# A nanobody against a winged helix-turn-helix protein

A glycine, the second of a pair in a surface loop, is the most distinctive residue of this site: with no side chain, it offers a binder bare backbone. The target is a winged helix-turn-helix domain-containing protein from Oceanospirillaceae, and the binder is a nanobody (VHH).

Target sequence: MKGMKHPNTSTAQRERFLTSLESAGGRGISTLEARNLLDILHPSGRIKELREQGYEITTIWSREQTATREHRVARYVLISESDCDAC

Starting nanobody: QVQLQESGGGLVQAGGSLRLSCAASGRTSSIAMMGWFRQAPGKEREFVAAVRWRRGTTYNADSVKGRFTISRDNAKNTVSLQMNSLKPEDTAVYYCAAYAYTSSGYEATLYWGQGTQVTVSS

Predicted structure:
Amino acid sequence: MKGMKHPNTSTAQRERFLTSLESAGGRGISTLEARNLLDILHPSGRIKELREQGYEITTIWSREQTATREHRVARYVLISESDCDAC
Amino acid sequence: QVQLQESGGGLVQAGGSLRLSCAASGRTSSIAMMGWFRQAPGKEREFVAAVRWRRGTTYNADSVKGRFTISRDNAKNTVSLQMNSLKPEDTAVYYCAAYAYTSSGYEATLYWGQGTQVTVSS
């Protein structure tokens, strides 16, 4: 694992996202966690691509109430299990 | 539509144990995962544990790893949460949750139970 860092391609980002979603299970991964911990700048775009690839990923919305408005925070949960023909 | 009925909450001393149960009824064939969230007064509802329905893979929040064990009984459509080494910080309303497949694919489909109070006294 020594040497140059891996590029932060969209493919690499999707792989990290999917691995983290599988590991997180029902907790899911928030947009903020994806940006801050997984180095994914545009998590919604990566989620769209994963859905296009056939992964069933649902969004849990939570609401933050401020003095003037509510803000929604997205948390993504992988519902579909990994493809496991032996399972 | 999935209906969830929790049981097993109550008052317990710190260091004690409780076992929560949740029975699912209705369109249970759409359930992919079941789990537990909790909400203490003045805080947001937070994830506690979940289990994938078919494969049985379990997930625990870091704050409860080693102390809480989730299990499921597919034949009875029941998920349980064994809570050991309870701390006052575990005091909360515990909600059963079911994660269901959806035809839309764009919105969360979590079904929630009505909640059961767990109180851990010091």

All structures here are modelled, and every outcome is a prediction drawn from them, not a measurement. Numbering runs sequentially along each chain, not by an antibody scheme. Substitutions are always in the binder, whose variable loops are CDR1, CDR2 and CDR3. Each mutant is made from and compared with the template, the best design so far.

## CDR2 and its neighbouring loops

Problem: How does Y59R+E107N, in CDR2 and CDR3, compare with the starting design?

Solution: Predicted binding is far weaker. In the template, Tyr59 lies against target Ser23, Ala24 and Gly25, and the backbone of binder Glu107 hydrogen-bonds to target Thr58. A flat ring plausibly suits those small residues better than flexible arginine, but the mutant cannot be placed reliably.

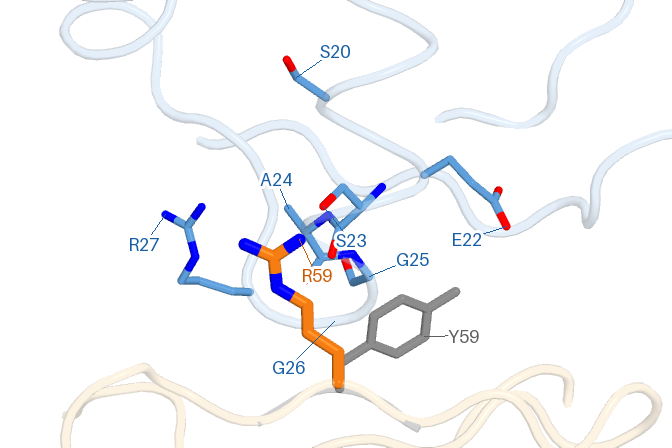
Y59R overlaid on the template's pose, with the old side chain gray, the new one orange and target residues, including Ser23, Ala24 and Gly25, blue. In every panel, a dashed line is a polar contact in that particular model; the text counts only contacts that most of the models share.

Problem: What follows from R52F+Y59L+G105T, in the same loops?

Solution: The mutant ranks far worse. Binder Arg52 normally hydrogen-bonds to the backbone of target Leu78 and Ile79, which a phenylalanine side chain cannot do. The binder also gives up the Tyr59 ring and enlarges Gly105, a marginal contact. Without a dependable model, the blame cannot be divided.

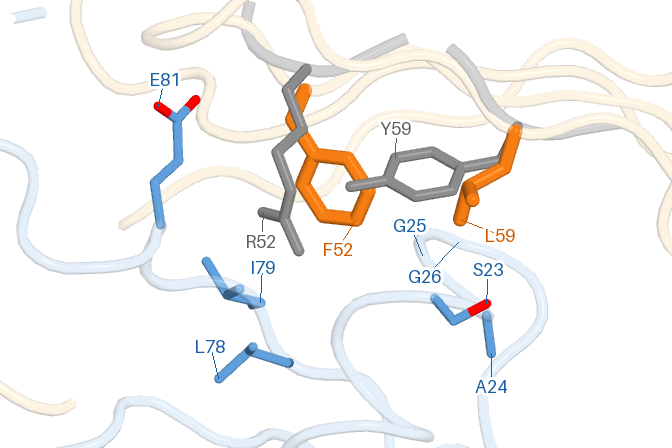
R52F+Y59L overlaid on the template's pose, near target Ser23 to Gly26, Leu78, Ile79 and Glu81.

Problem: Y59T+L110Y removes a tyrosine from CDR2 and adds one to CDR3. What happens?

Solution: Computed binding goes down sharply. The template's Leu110 rests on target Ile60. Tyrosine may be too bulky there, or threonine too short to replace binder Tyr59, though the mutant's placement is uncertain.

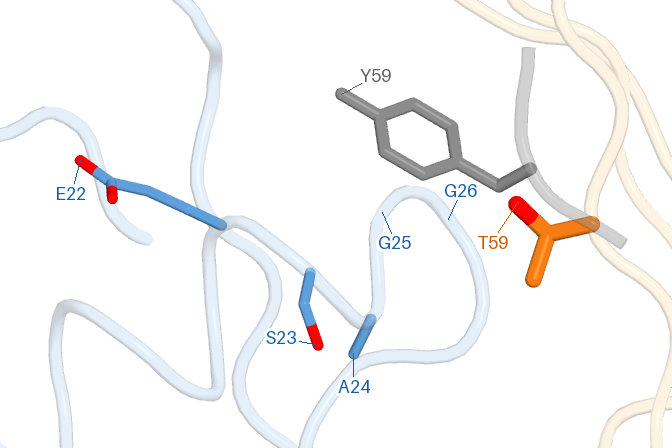
Y59T beside target Glu22 to Gly26.

## CDR1 and CDR3

Problem: How does A32Y+T109L, which enlarges a residue in each of these loops, fare?

Solution: It is far inferior by the score. Binder Ala32 only grazes target Ile79 and Glu81, as binder Thr109 does target Thr58. Light contact need not mean spare room, so crowding is possible, but no trustworthy pose emerges to show it.

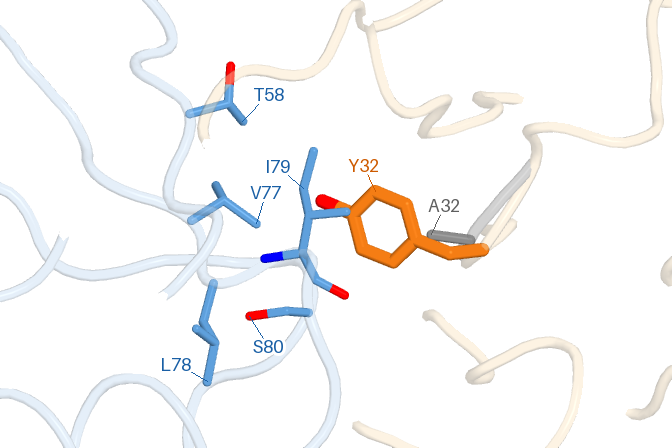
A32Y overlaid on the template's pose, near target Thr58 and Val77 to Ser80.

Problem: What does S29D+Y101R+T102G do, with an acid in CDR1 and an arginine-glycine pair in CDR3?

Solution: It ranks better and becomes the template. Binder Tyr101 lay against target Glu56 and Ile79, whereas Arg101 makes a salt bridge with Glu56. Binder Gly102 adds a backbone hydrogen bond to Glu56 where threonine had no lasting contact, perhaps because glycine bends more freely. On the binder, position 29 has no steady partner before or after, and Ala108 loses its backbone bond to target Thr58.

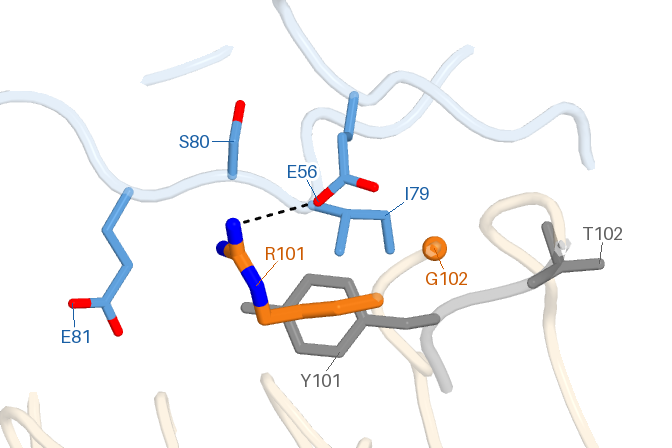
Y101R+T102G with target Glu56, Ile79, Ser80 and Glu81.

## CDR2, from the glycine loop to the acidic tail

Problem: R55K+Y59K puts two lysines into CDR2. Which way does the prediction move?

Solution: The mutant is expected to be a much weaker binder. Its Lys59 hydrogen-bonds to the backbone of target Ser23 and still meets Ala24 and Gly25, while binder Lys55 and Arg54 engage target Glu81. Binder Met33 loses target Gly25. These contacts hardly explain so large a drop, though Tyr59 is again missing.

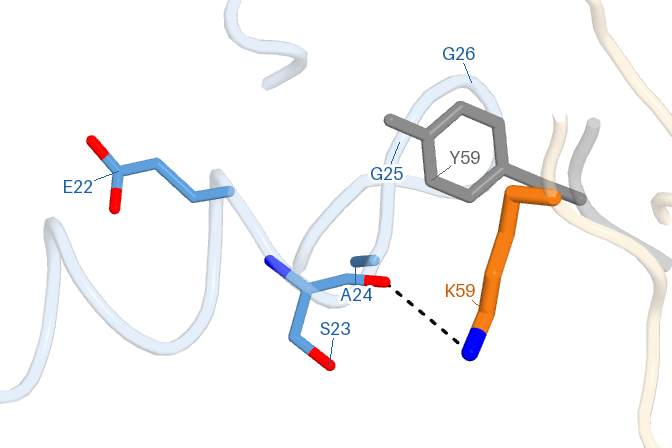
Y59K beside target Glu22 to Gly26.

Problem: What if the lysines are placed as A50K+R55K?

Solution: Predicted binding is much weaker. The template's Ala50 just reaches target Gly26, and binder Arg55 skims target Glu81. A long, charged side chain may not fit beside the glycine loop, an inference with no reliable mutant structure behind it.

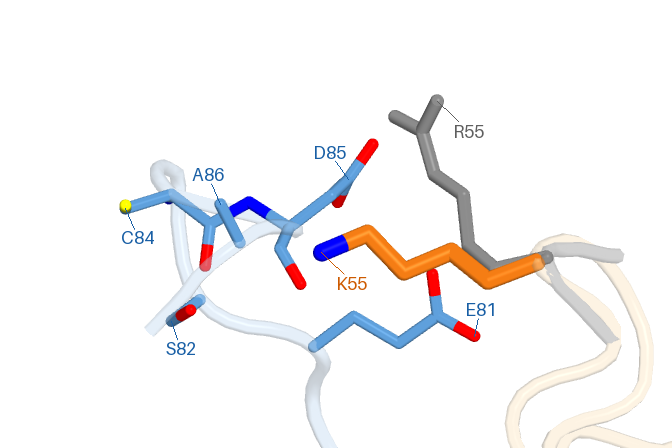
R55K overlaid on the template's pose, near target Glu81, Ser82, Cys84 and Asp85.

Problem: How does the conservative pair R52K+T109S, in CDR2 and CDR3, compare?

Solution: It ranks worse. Binder Arg52 bonds to the backbone of target Leu78, whereas lysine shifts to that of Ser80 and leans on Glu81. Binder Ser109 stays as peripheral as threonine. Arginine's broad tip may suit this backbone better, and contacts gained elsewhere do not rescue the mutant.

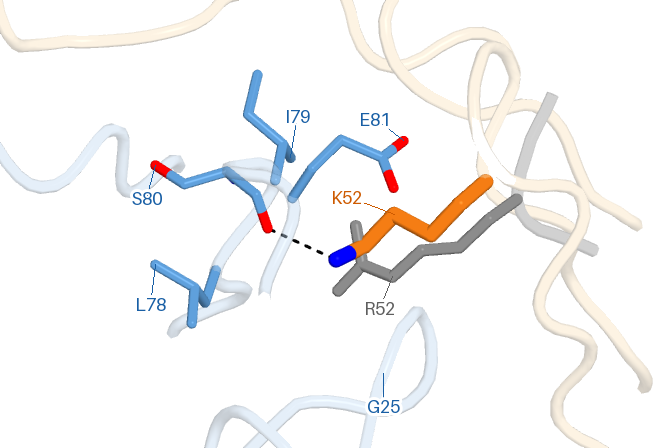
R52K with target Gly25 and Leu78 to Glu81.

## Around target Gly26 and Glu56

Problem: M33N+G102N puts asparagine into CDR1 and CDR3. What is the result?

Solution: Computed binding falls steeply. Binder Met33 covers target Gly25 and Gly26, which a shorter, polar residue may fail to do. Replacing binder Gly102 could also disturb its backbone bond to target Glu56. The modelled complex is too uncertain to distinguish these effects.

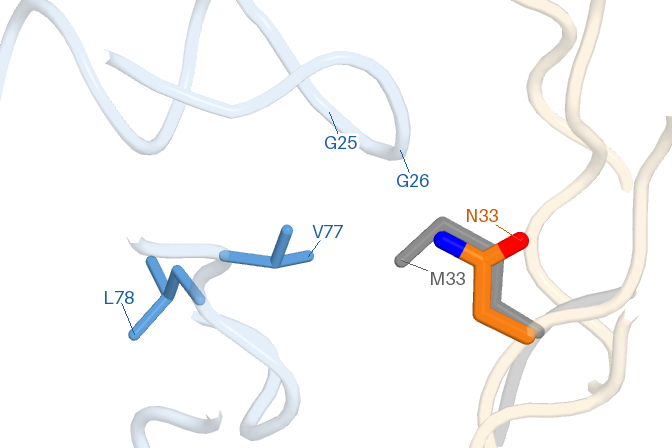
M33N overlaid on the template's pose, near target Gly25, Gly26, Val77 and Leu78.

Problem: What happens when R101Y+G102T restores the starting CDR3?

Solution: The mutant is inferior by the score. The salt bridge and backbone bond to target Glu56 disappear, although binder Tyr101 now bonds to the backbone of target Ile79 and Glu81. Because binder Asp29 stays, this comparison isolates the value of the Arg101-Gly102 pair, though not of either member.

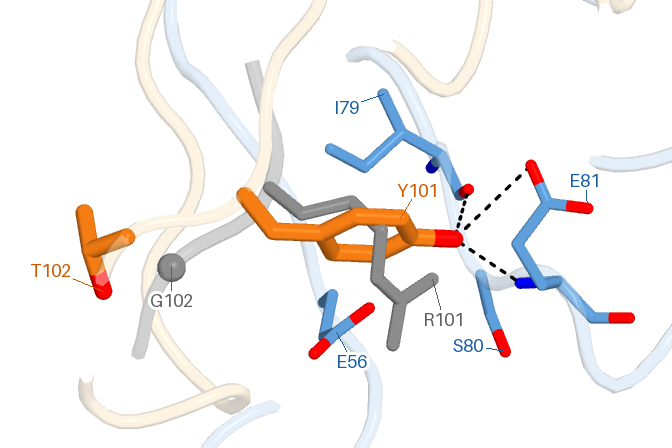
R101Y+G102T with target Glu56, Ile79, Ser80 and Glu81.

## The strand carrying target Thr58 and Ile60

Problem: T109A+L110V trims adjacent CDR3 side chains. How does it fare?

Solution: Computed binding goes up, and this mutant becomes the template. Binder Val110 keeps the contact with target Ile60, and framework Trp112 joins it. Binder Ala108 regains its backbone bond to target Thr58, which Ala109 only brushes, and binder Arg55 bonds to the backbone of target Asp83. The smaller pair may let CDR3 settle closer to the strand.

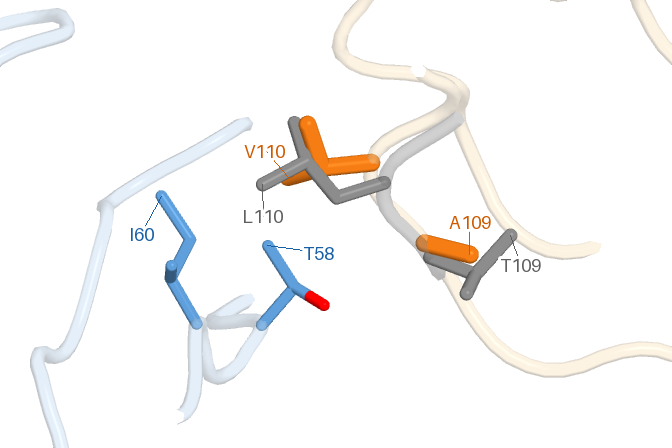
T109A+L110V with target Thr58 and Ile60.

Problem: What is the effect of R55K+G102A+V110W, spanning CDR2 and CDR3?

Solution: A far weaker binder is expected. Its Trp110 spreads over target Thr58, Ile60 and Val77 and hydrogen-bonds to Thr58. However, binder Lys55 and Ala102 lack the bonds to target Asp83 and Glu56, and binder Met33, Tyr59 and Tyr99 each lose part of their hold around the glycine loop. The large ring may shift the whole nanobody.

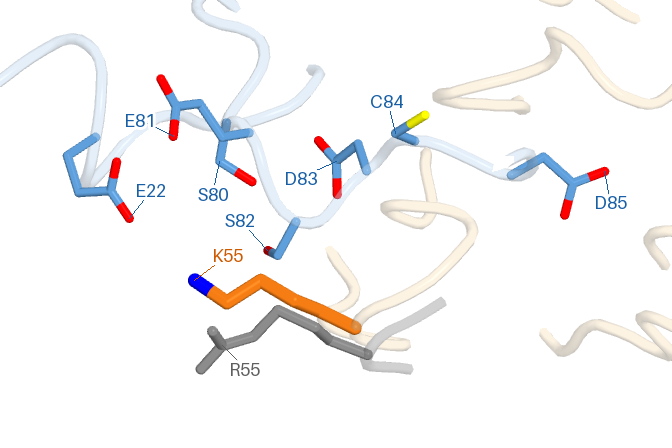
R55K with target Glu22 and Ser80 to Asp85.

Problem: How does A50V+A109V+V110A, exchanging alanines and valines in those loops, rank?

Solution: It ranks far worse. Binder Ala110 scarcely reaches target Ile60, and binder Val109 remains marginal. Binder Val50 now presses on target Gly26, while binder Met33 and Tyr59 lose target Gly25 and Ser23, respectively. Extra bulk at the loop and too little at the strand may both contribute.

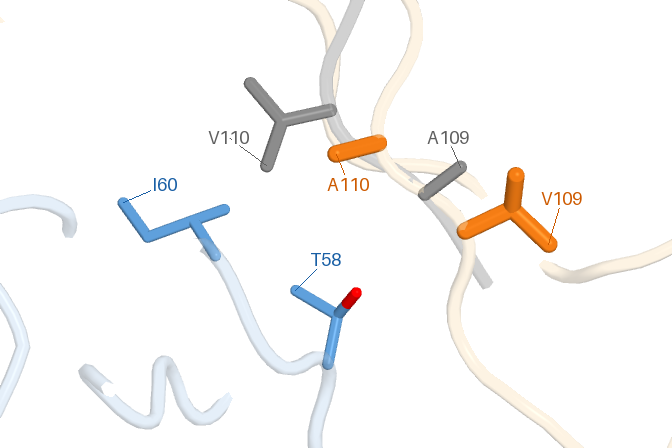
A109V+V110A with target Thr58 and Ile60.

Problem: D29S+G102T+V110A restores two starting residues and shortens a third position. What follows?

Solution: Predicted binding is weaker. Binder Thr102 lacks the backbone bond to target Glu56, and binder Ala110 again falls short of packing against target Ile60. Either loss could matter, whereas binder position 29 still has no stable partner.

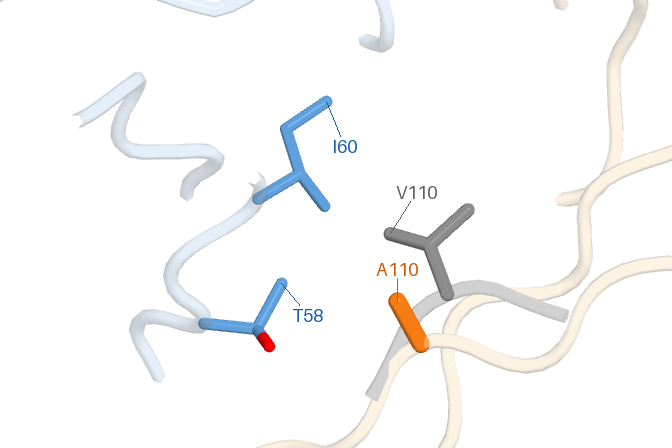
V110A with target Thr58 and Ile60.

## The tyrosines flanking the glycine loop

Problem: What does Y59F+Y99E do, removing a hydroxyl in CDR2 and a ring in CDR3?

Solution: Computed binding drops a long way. The template's Tyr99 hydrogen-bonds to the backbone of target Gly26 and sits against Gly26, Val77 and Ile79. Glutamate probably suits that largely nonpolar patch poorly. No convincing pose is found, however, and Y59F may share the blame.

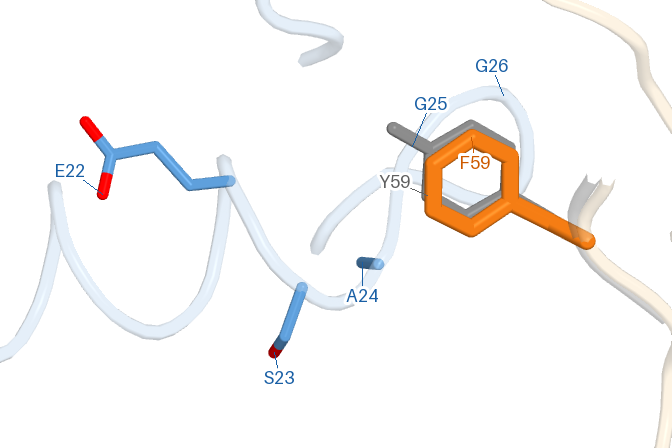
Y59F overlaid on the template's pose, beside target Glu22 to Gly26.

Problem: Where does R54H+Y99A+A100M, also in CDR2 and CDR3, stand?

Solution: By the score it is far inferior. Binder Ala99 keeps target Ile79 but loses Gly26 and Val77. Binder positions 54 and 100 make only glancing contact before and after, so the missing tyrosine is the likeliest cause, though it is not tested alone.

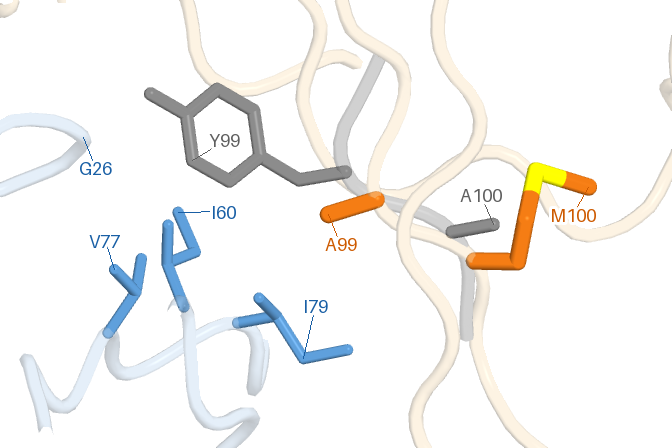
Y99A+A100M with target Gly26, Ile60, Val77 and Ile79.

## Across the target's strands

Problem: How does A108G+V110E, within CDR3, change the prediction?

Solution: The mutant is expected to be a weaker binder. Its Gly108 gives up alanine's contact with target Glu56 and backbone bond to Thr58. Neither Glu110 nor Trp112 of the binder rests on target Ile60, which suggests that a charge is a poor partner for this hydrophobic side chain.

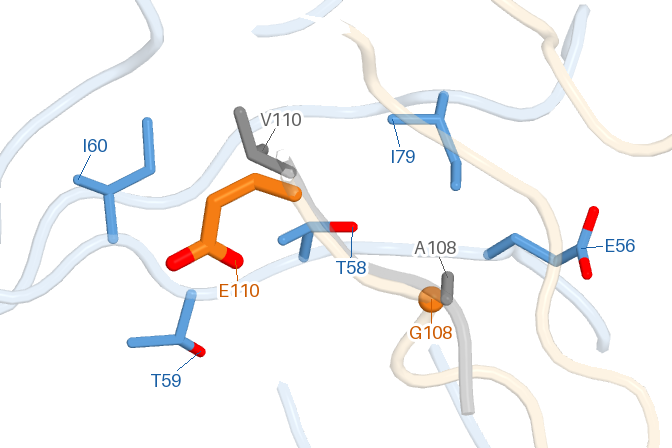
A108G+V110E with target Glu56, Thr58, Thr59, Ile60 and Ile79.

Problem: M33Q+A109H brings polar side chains into CDR1 and CDR3. What happens?

Solution: Predicted binding is about unchanged, and the template stays. Binder Gln33 still touches target Gly25 and hydrogen-bonds to the backbone of Gly26, Leu78 and Ile79, while binder His109 remains peripheral. Meanwhile, binder Arg55 and Gly102 lose their hydrogen bonds, and Val110 leaves target Ile60. Gains and losses may cancel.

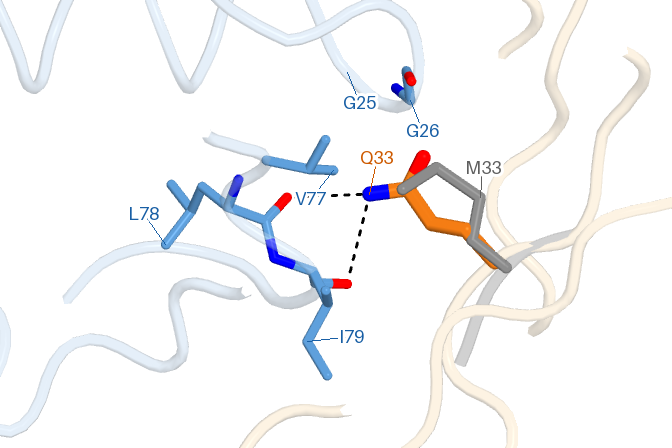
M33Q with target Gly25, Gly26 and Val77 to Ile79.

Problem: What comes of R101Y+G102T+V110L, which returns these CDR3 positions to their starting residues?

Solution: It ranks far worse. In this template, Arg101 forms a salt bridge with target Glu81, whereas tyrosine simply lies against Ser80. Binder Thr102 and Ala108 lose their hold on target Glu56. Binder Leu110 still meets target Ile60, so the loss may arise around the acidic residues or in how the loop sits.

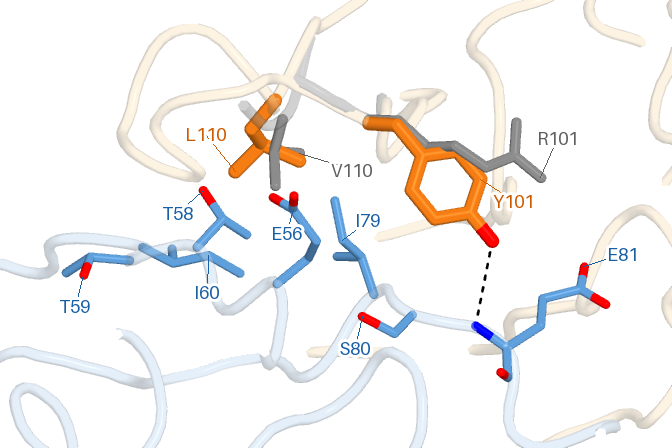
R101Y+V110L with target Glu56, Thr58, Ile60, Ser80 and Glu81.

## The whole interface

The best design carries S29D+Y101R+T102G+T109A+L110V. It ranks far better than the starting nanobody, and its interface is modelled with confidence.

Final nanobody: QVQLQESGGGLVQAGGSLRLSCAASGRTDSIAMMGWFRQAPGKEREFVAAVRWRRGTTYNADSVKGRFTISRDNAKNTVSLQMNSLKPEDTAVYYCAAYARGSSGYEAAVYWGQGTQVTVSS

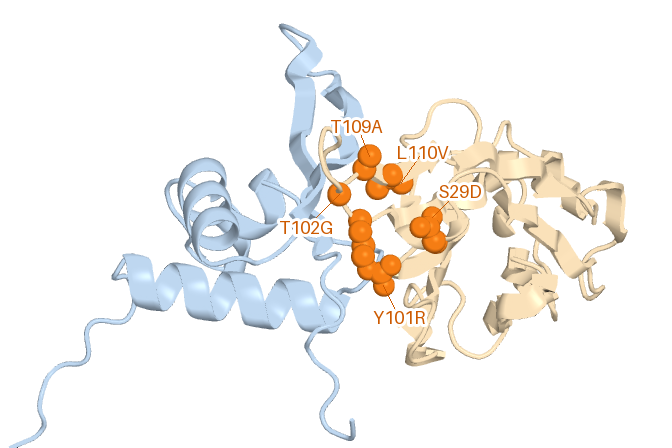
The final complex, with the target pale blue, the binder pale orange and the side chains that differ from the start as orange spheres.

Every mutant combines substitutions, so preferences at single positions are inferences. Around target Gly25 and Gly26, the predictions favor keeping the binder's Tyr59 and Tyr99 rings and small Ala50. Binder Met33 covers this loop too, although glutamine is tolerated alongside A109H.

Along target Leu78 to Cys84, they favor binder Arg52 and Arg55, which hydrogen-bond to backbone. In CDR3 they favor Arg101 paired with Gly102, offering a positive charge to target Glu56 or Glu81 and a backbone bond to Glu56. At the strand, the preferred binder has Ala108 bonding to target Thr58, a small Ala109, and a medium, nonpolar Val110 sharing target Ile60 with Trp112.

The predictions argue against binders that replace either tyrosine or these arginines, add bulk at 32 or 50, give 102 a side chain, or make 110 tiny, aromatic or acidic. They favor new contacts that leave the hold on the glycine loop intact.